The starting design is a nanobody modelled against a mostly beta-strand face of an EfeO-type cupredoxin-like domain-containing protein from a Deltaproteobacteria bacterium.

Target sequence: MSKQKERTVVIAIKPNERVRNAYDFTYEPTTVHVLAGDKLRFELKDTSLESAFLLFDTPVSNGAFQIAVGSKASPEGKMASFPQSGVHHYRFVGIHEGELIADAYCPSVIVH

Starting nanobody: EVQLVESGGGLVQAGGSLRLSCVASGISLEGNLLAWYRQPPGNERDWVATIYKTKAIYADSVKGRFTVSRDNAKNTLYLQMNSLEPEDTATYYCWDILNDIWGQGTLVTVSS

Backbone model:
């Protein structure tokens, strides 16, 4: 019965209603579980950013420490795989209207 | 050809200070999204700081002790490290996130 679902992390950004020039981030899910070598798609819902990246504390596929995620020009998201087992945290950084935005919260990928 | 070259590493006593430099050639660092990472001996790389224009964000472990800056005229990124601790011992790397280019690293050893 259990069919492997597509594994996608959807990232959304919206202005914080209480603090000017601050942003709220959501990650669906905030922790994602995969097997070593599985492919995982990261999709940025808001495509208005000039640039957006996920910065990992360990290398992902091809040895990179970053994944470029959606932008206005390329909204389709990015695929990555994780060859090493364990817990892999990442941090969102982006450029919006010429300013650095970043999330203090670090979501995770758990590789079995 | 694009290169990042770190320098300024060495042996320093705990409580001391060092300033690392990362000189770029083949690209301009102005307007780039840049970072410092470090790799302690026998461990994975850890994020230290990210800078864009005049705004920088820091890992909690270095906040208040490390400062990132850049000199666009010299095409150089700096990491000022103060109040060094033995746990800061690592090879330090600069990273151009936007272009996915790493330097070769410079070793910092902090002894008691």
């Amino acid at each position: 019965m259990s069919k492997q679902k597509e594994r996608t992390v959807v990232i959304a950004i919206k202005p914080n209603e209480r603090v000017r020039n601050a942003y709220d981030f959501t990650y669906e899910p905030t922790t994602v579980h995969v097997l070593a070598g599985d492919k995982l798609r990261f999709e940025l819902k808001d495509t208005s950013l000039e640039s957006a990246f996920l910065l990992f504390d360990t290398p992902v596929s091809n040895g990179a420490f970053q994944i470029a995620v959606g932008s206005k020009a390329s909204p389709e998201g990015k695929m990555a795989s994780f060859p090493q087992s364990g817990v892999h945290h990442y941090r969102f950084v982006g450029i919006h209207e010429g300013e650095l935005i970043a999330d203090a919260y670090c979501p995770s990928v758990i590789v079995h | 050809e694009v290169q990042l070259v770190e320098s300024g590493g060495g042996l320093v006593q705990a409580g001391g200070s060092l300033r690392l430099s990362c000189v770029a050639s083949g690209i301009s660092l102005e307007g780039n999204l840049l970072a410092w990472y470090r790799q302690p001996p026998g461990n994975e790389r850890d994020w230290v700081a990210t800078i864009y224009k005049t705004k920088a964000i820091y890992a909690d472990s270095v906040k208040g002790r490390f400062t990132v800056s850049r000199d666009n005229a010299k095409n150089t990124l700096y990491l000022q490290m103060n109040s060094l601790e033995p746990e800061d011992t690592a090879t330090y790397y600069c990273w151009d996130i936007l272009n996915d280019i790493w330097g070769q690293g410079t070793l910092v050893t902090v002894s008691s």

Numbering runs sequentially along each chain, without an antibody scheme. CDR1 and CDR3 cover a patch formed by target Phe53, Leu55, Phe65 and Gln66, while CDR2 rests on the target's stretch from Ile95 to Ala102. The framework helps too, with binder Trp47 against target Arg91 and binder Trp102 against target Phe65.

All structures and binding changes here come from computation, not from lab measurements. Each design is compared with the reference, the best design so far, and replaced residues are always the binder's.

The first design has proline in place of Ile97, a CDR3 residue that touches target Phe53 and Leu55 and hydrogen bonds through its backbone to target Gln66. The predicted verdict is strongly detrimental, and no reliable pose emerges. Proline has no amide hydrogen and restricts the backbone, which may disturb that hydrogen bond.

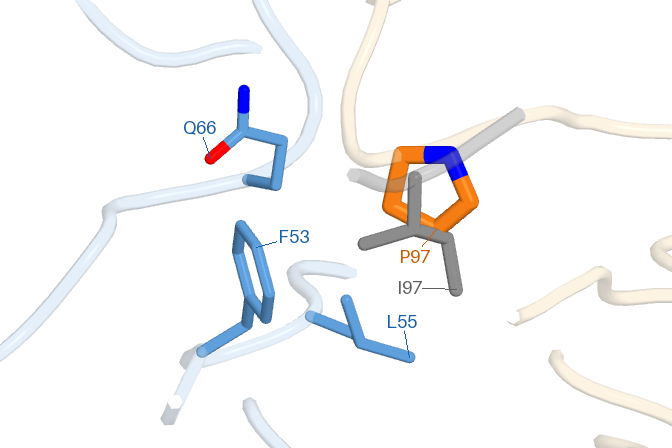
Proline in place of Ile97 (old side chain gray, new one orange), with target Phe53, Leu55 and Gln66 in blue. The close-ups each come from a single predicted structure, whose polar contacts are dashed; the text goes by what most predictions agree on, which may be fewer bonds.

Methionine in place of Ile97, against the same target residues, is evaluated next, and the computed call is very unfavorable. Methionine keeps isoleucine's contacts, although binder Glu44 loses touch with target Thr58. The contacts hardly explain so large a drop; perhaps the site prefers a more rigid, branched side chain.

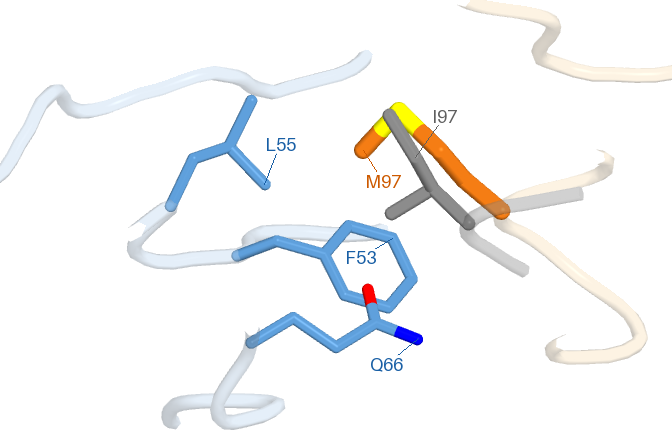
Methionine in place of Ile97, with target Phe53, Leu55 and Gln66.

Now take leucine in place of Ile57, which touches target Ala102 from CDR2, plus glycine in place of Asp100, which grazes target Ala64 and Gln66 from CDR3. Put simply, the pair is predicted to make the binder stick less tightly. Leucine adds contact with target Leu100, but glycine only brushes Gln66, and binder Glu44 shifts toward target Asp57. Repulsion between those acids or a looser CDR3 could be responsible.

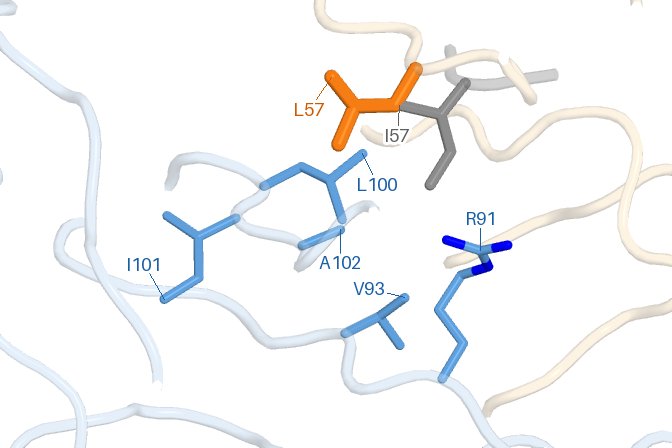
Leucine in place of Ile57, with target Arg91, Leu100 and Ala102.

Another design combines leucine in place of Tyr52, which lies on target Ile95, Glu99 and Leu100, with glutamate in place of Ile57, the neighbor of target Ala102. After these replacements, the binder is expected to show a loss in affinity relative to the reference. Glutamate forms a salt bridge with target Arg91, but leucine reaches only target Leu100. The new charge pair seemingly cannot make up for the lost packing.

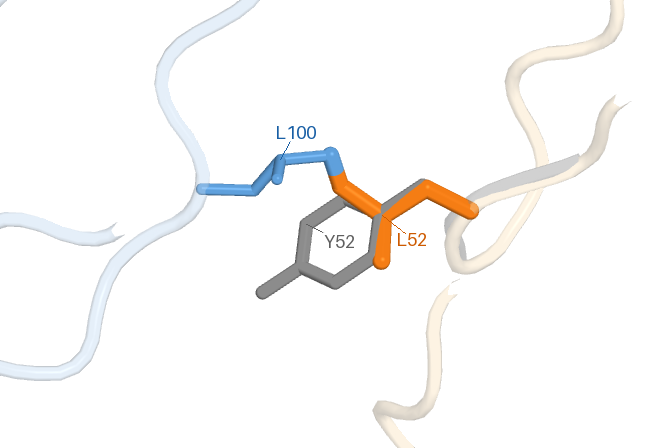
Leucine in place of Tyr52 beside target Leu100, with the old binder laid onto the new pose.

With isoleucine in place of Tyr52 as the sole replacement, the contacts in question are again target Ile95, Glu99 and Leu100. This variant is predicted to lose much of its affinity, and its placement is uncertain. Being hydrophobic is apparently not enough here without the breadth of a ring.

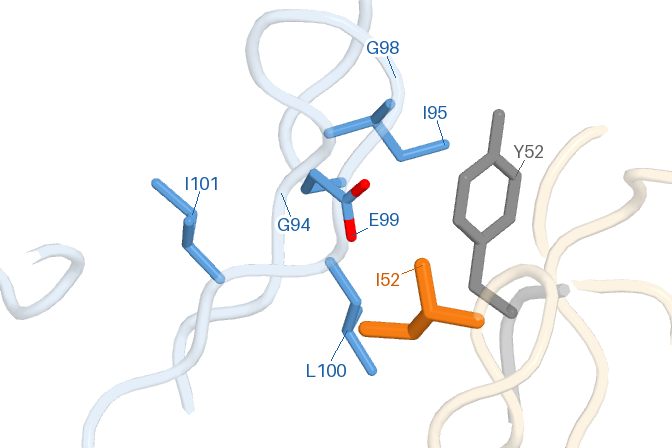
Isoleucine in place of Tyr52, laid onto the earlier pose, with target Ile95, Glu99 and Leu100.

Glycine in place of Ile97 removes the side chain that meets target Phe53 and Leu55. The modelled verdict is severely detrimental, with no dependable pose. Glycine can still make backbone hydrogen bonds, so the likely costs are lost hydrophobic contact and a floppier loop.

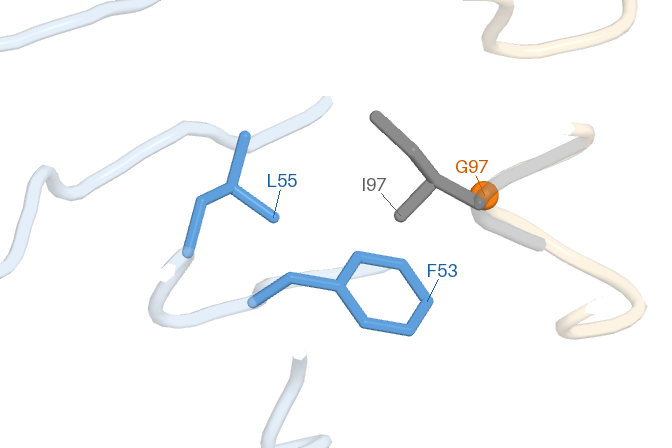
Glycine in place of Ile97, laid onto the earlier pose, with target Phe53 and Leu55.

Aspartate in place of Tyr52 puts an acid where the ring meets target Ile95, Glu99 and Leu100. For predicted binding, the call is strongly unfavorable, and the complex has no settled arrangement. A short, charged side chain probably suits neither the two hydrophobic residues nor the nearby glutamate.

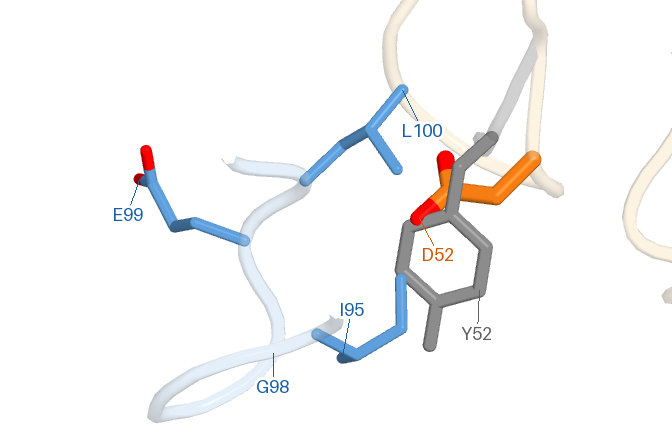
Aspartate in place of Tyr52, with target Ile95, Glu99 and Leu100.

Over in CDR1, valine goes in place of Leu33, which leans on target Phe53. In short, the binder is predicted to hold on far less tightly. There is no trustworthy pose to inspect, but valine is a carbon smaller and may fail to fill the space.

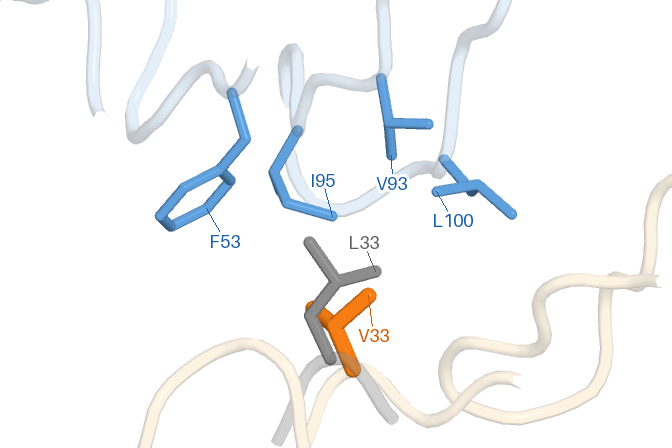
Valine in place of Leu33, with target Phe53, Val93, Ile95 and Leu100.

The next design has valine in place of Ile97 and aspartate in place of Leu98. Both old residues contact target Phe53, and Ile97 also meets target Leu55 and Gln66. The computed result is a loss in affinity against the reference. Valine keeps Phe53 and the backbone hydrogen bond and lies against Gln66, but misses Leu55, while aspartate only skims Phe53. Thinner hydrophobic cover is the likely cause, though either replacement could be responsible.

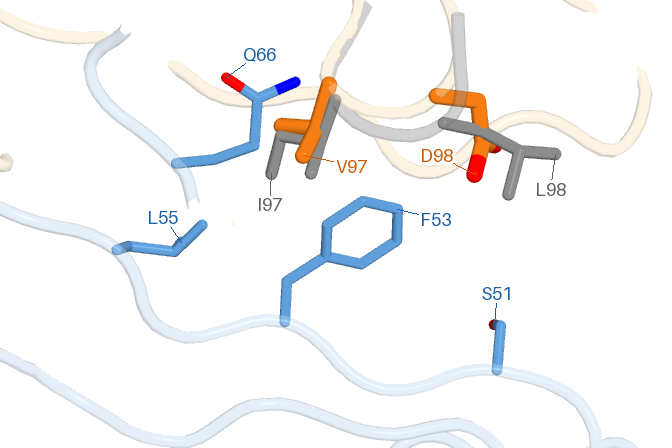
Valine in place of Ile97 and aspartate in place of Leu98, with target Phe53, Leu55 and Gln66.

Glutamine in place of Leu33 offers target Phe53 a polar neighbor of similar bulk. This variant is expected to lose affinity heavily, and it finds no convincing pose. Taken with the valine result, that suggests the position needs both enough size and a nonpolar surface.

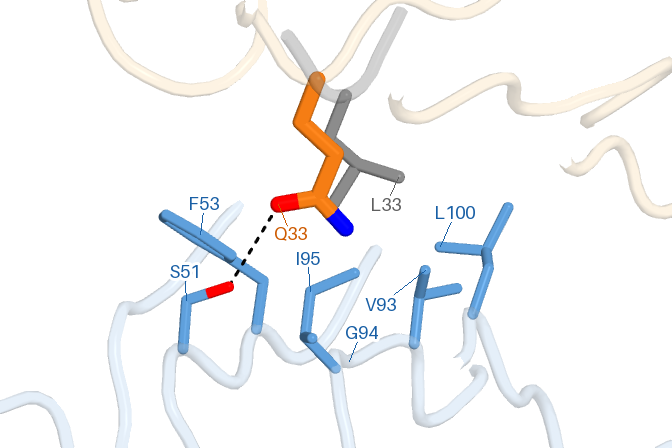
Glutamine in place of Leu33, with target Phe53, Val93 and Ile95.

Glutamate in place of Lys53, which hydrogen bonds to the backbone of target Gly98, comes together with glycine in place of Asp100, which lightly touches target Ala64 and Gln66. The predicted verdict is highly detrimental. Glutamate holds no stable contact, glycine just grazes Gln66, and binder Glu44 again approaches target Asp57. Losing the hydrogen bond while adding an acid near target Glu99 plausibly hurts, but the glycine may share the blame.

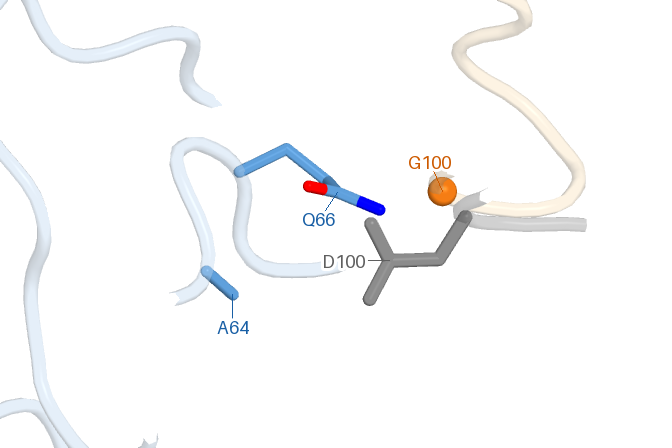
Glycine in place of Asp100, with target Ala64 and Gln66.

Tyrosine in place of Thr50 enlarges a CDR2 residue that only just reaches target Leu55. Here the computed call is favorable, and this design becomes the reference. The ring rests on target Leu55, Arg91 and Val93. Binder Leu33 also gains target Val93, and binder Asp100 settles against target Ala64. Tyrosine probably fills space that threonine leaves open over the strands.

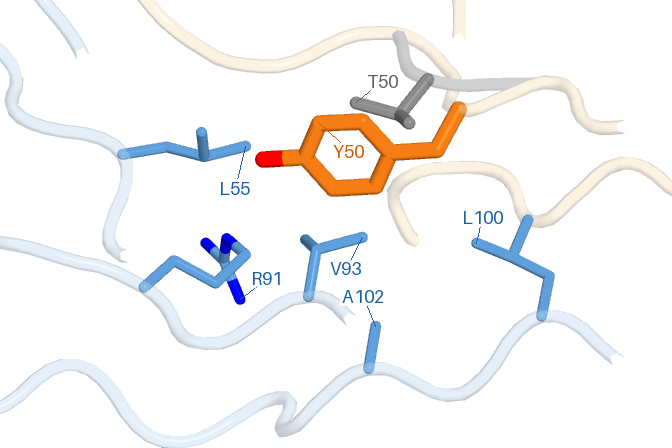
Tyrosine in place of Thr50, with target Leu55, Arg91 and Val93.

From there, consider glutamine in place of Tyr50, which covers target Leu55, Arg91 and Val93, plus leucine in place of Ile97, which meets target Phe53, Leu55 and Gln66. Simply put, the predicted grip is much weaker, and no reliable pose remains. Both replacements alter the packing around Leu55, so their effects cannot be separated.

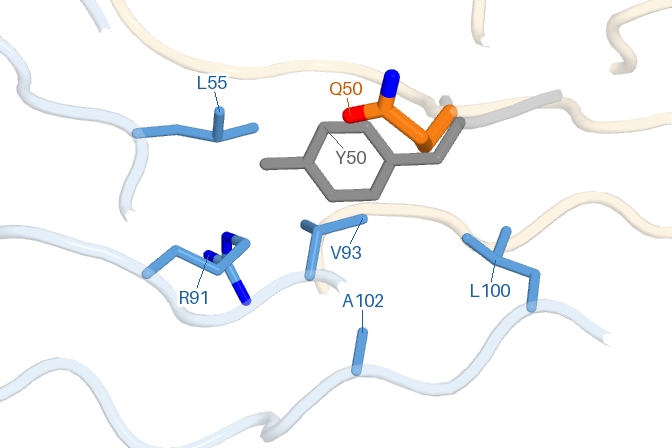
Glutamine in place of Tyr50, with target Leu55, Arg91 and Val93.

Isoleucine in place of Leu33, now touching target Phe53 and Val93, is paired with asparagine in place of Leu98, also on target Phe53. After these replacements, the binder shows a predicted gain in affinity, and both carry forward in the new reference. Isoleucine keeps Phe53 and trades Val93 for target Ile95 and Leu100, while asparagine stays on Phe53. Isoleucine's shape may fit this hydrophobic cluster better, though neither replacement is tested alone.

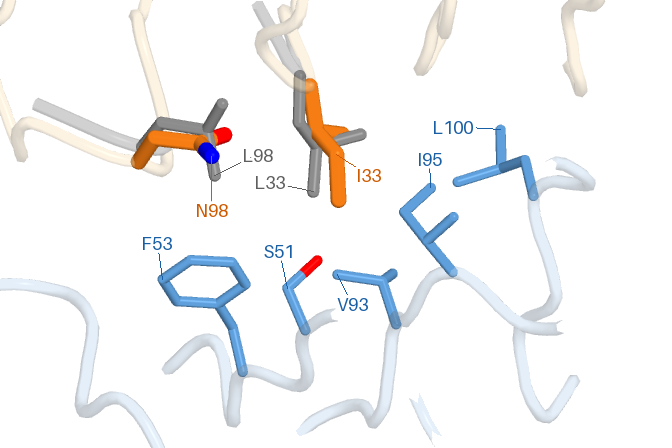
Isoleucine in place of Leu33 and asparagine in place of Leu98, with target Phe53, Ile95 and Leu100.

Serine in place of Tyr52, whose ring now lies on target Ile95, Gly98 and Leu100, accompanies valine in place of Asp100, which sits against target Ala64 and Gln66. The variant is expected to lose a great deal of affinity. Serine makes only glancing contact with target Ile95, Glu99 and Leu100, and valine retains only Gln66. The missing ring is the likelier cause, given the earlier results at position 52.

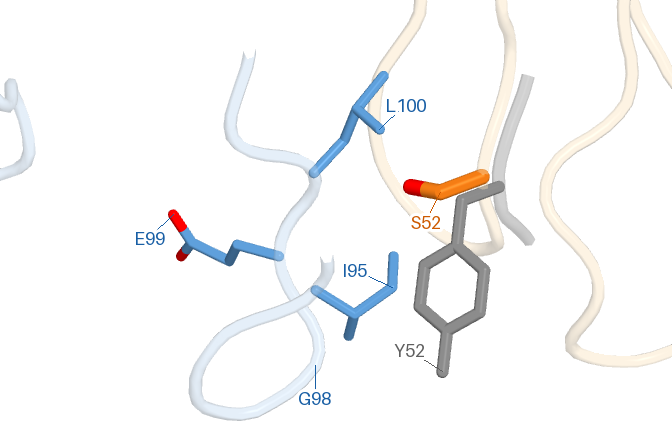
Serine in place of Tyr52, with target Ile95, Gly98, Glu99 and Leu100.

Glutamine in place of Tyr50 and aspartate in place of Tyr52 change the rings covering target Leu55, Arg91 and Val93, and target Ile95, Gly98 and Leu100, respectively. The computed verdict is strongly detrimental, with no credible pose. The aspartate is already very costly alone, so this says little about the glutamine.

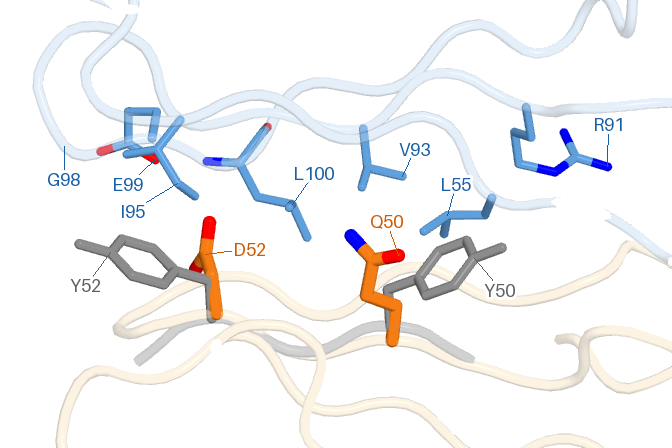
Glutamine in place of Tyr50 and aspartate in place of Tyr52, laid onto the earlier pose, with target Leu55, Arg91, Ile95 and Leu100.

Tryptophan in place of Ile51, which grazes target Leu100, is evaluated with aspartate in place of Asn98, which touches target Phe53. The call on predicted binding is neutral, and the reference stands. Tryptophan still only brushes Leu100, and aspartate stays on Phe53. Extra bulk probably adds little where a side chain hardly meets the target.

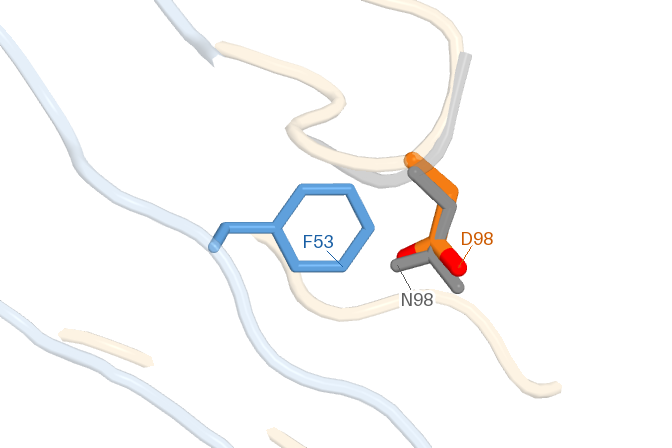
Aspartate in place of Asn98, with target Phe53.

Next comes phenylalanine in place of Tyr52, on target Ile95, Gly98 and Leu100, with arginine in place of Lys55, in faint contact with target Glu99 and Leu100. Put simply, the binder is predicted to stick about as tightly as before, so neither is kept. Phenylalanine holds Ile95 and Leu100 but loses Gly98, and arginine forms a salt bridge with Glu99. The ring seems to matter more than its hydroxyl, though a small loss and gain could be cancelling.

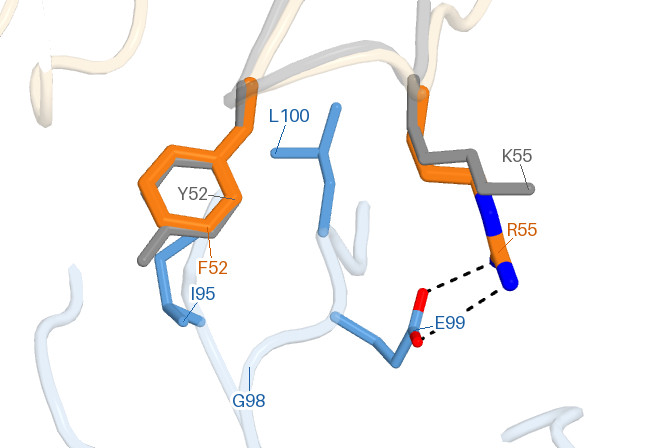
Phenylalanine in place of Tyr52 and arginine in place of Lys55, with target Ile95, Gly98, Glu99 and Leu100.

Tryptophan in place of Tyr52 brings a larger ring system to the spot on target Ile95, Gly98 and Leu100. After this replacement, the binder is expected to show a gain in affinity over the reference, and it is kept. Tryptophan touches the same residues, and binder Lys55 gains a hydrogen bond to the backbone of target Gly98. The broader ring likely covers the patch more fully.

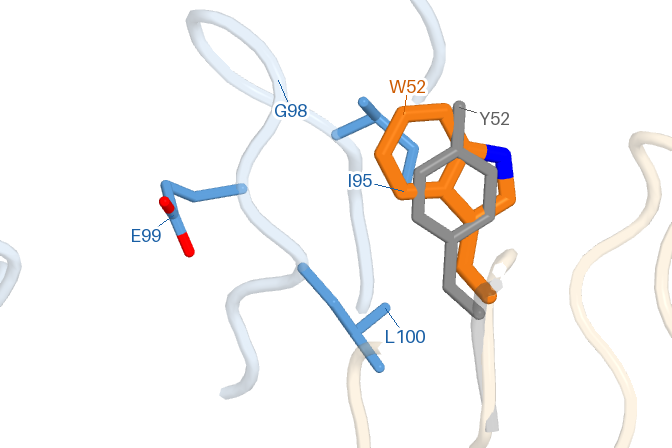
Tryptophan in place of Tyr52, with target Ile95, Gly98, Glu99 and Leu100.

That design is the best overall, carrying Ile33, Tyr50, Trp52 and Asn98. Its modelled interface is confident, and its predicted binding is far better than the start's.

Final sequence: EVQLVESGGGLVQAGGSLRLSCVASGISLEGNILAWYRQPPGNERDWVAYIWKTKAIYADSVKGRFTVSRDNAKNTLYLQMNSLEPEDTATYYCWDINNDIWGQGTLVTVSS

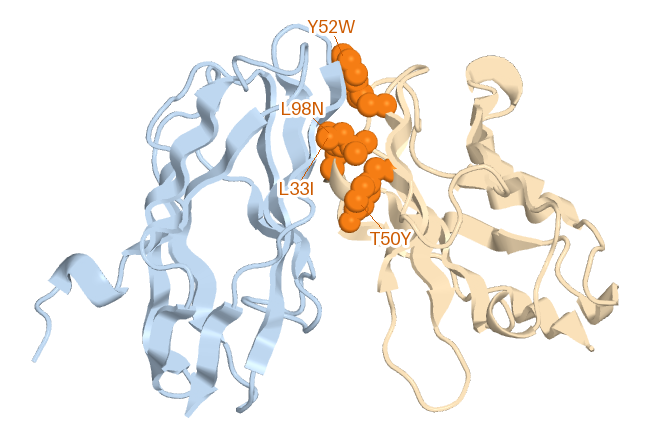
The final complex, with the target pale blue, the binder pale orange and side chains that differ from the start as orange spheres.

For this target, the predictions favor broad, closely fitted hydrophobic cover. Binder position 52 wants an aromatic ring, preferably tryptophan, over target Ile95, Gly98 and Leu100, and position 50 favors tyrosine over target Leu55 and Arg91. Position 33 suits isoleucine or leucine against target Phe53. Position 97 does best as isoleucine, touching target Phe53 and Leu55 with its backbone bonded to target Gln66. Binder Trp47, Trp95 and Trp102 complete the cover, though they are never varied.

Polar residues fit around this core. In the final model, binder Asn98 and Asp100 hydrogen bond to target Gln66 and Phe65, respectively, and binder Lys55 pairs with target Glu99. The predictions argue against smaller or polar side chains at binder positions 33 and 97, anything nonaromatic at 52, and, less certainly, an acid at 53. They also caution against giving up packing for a salt bridge.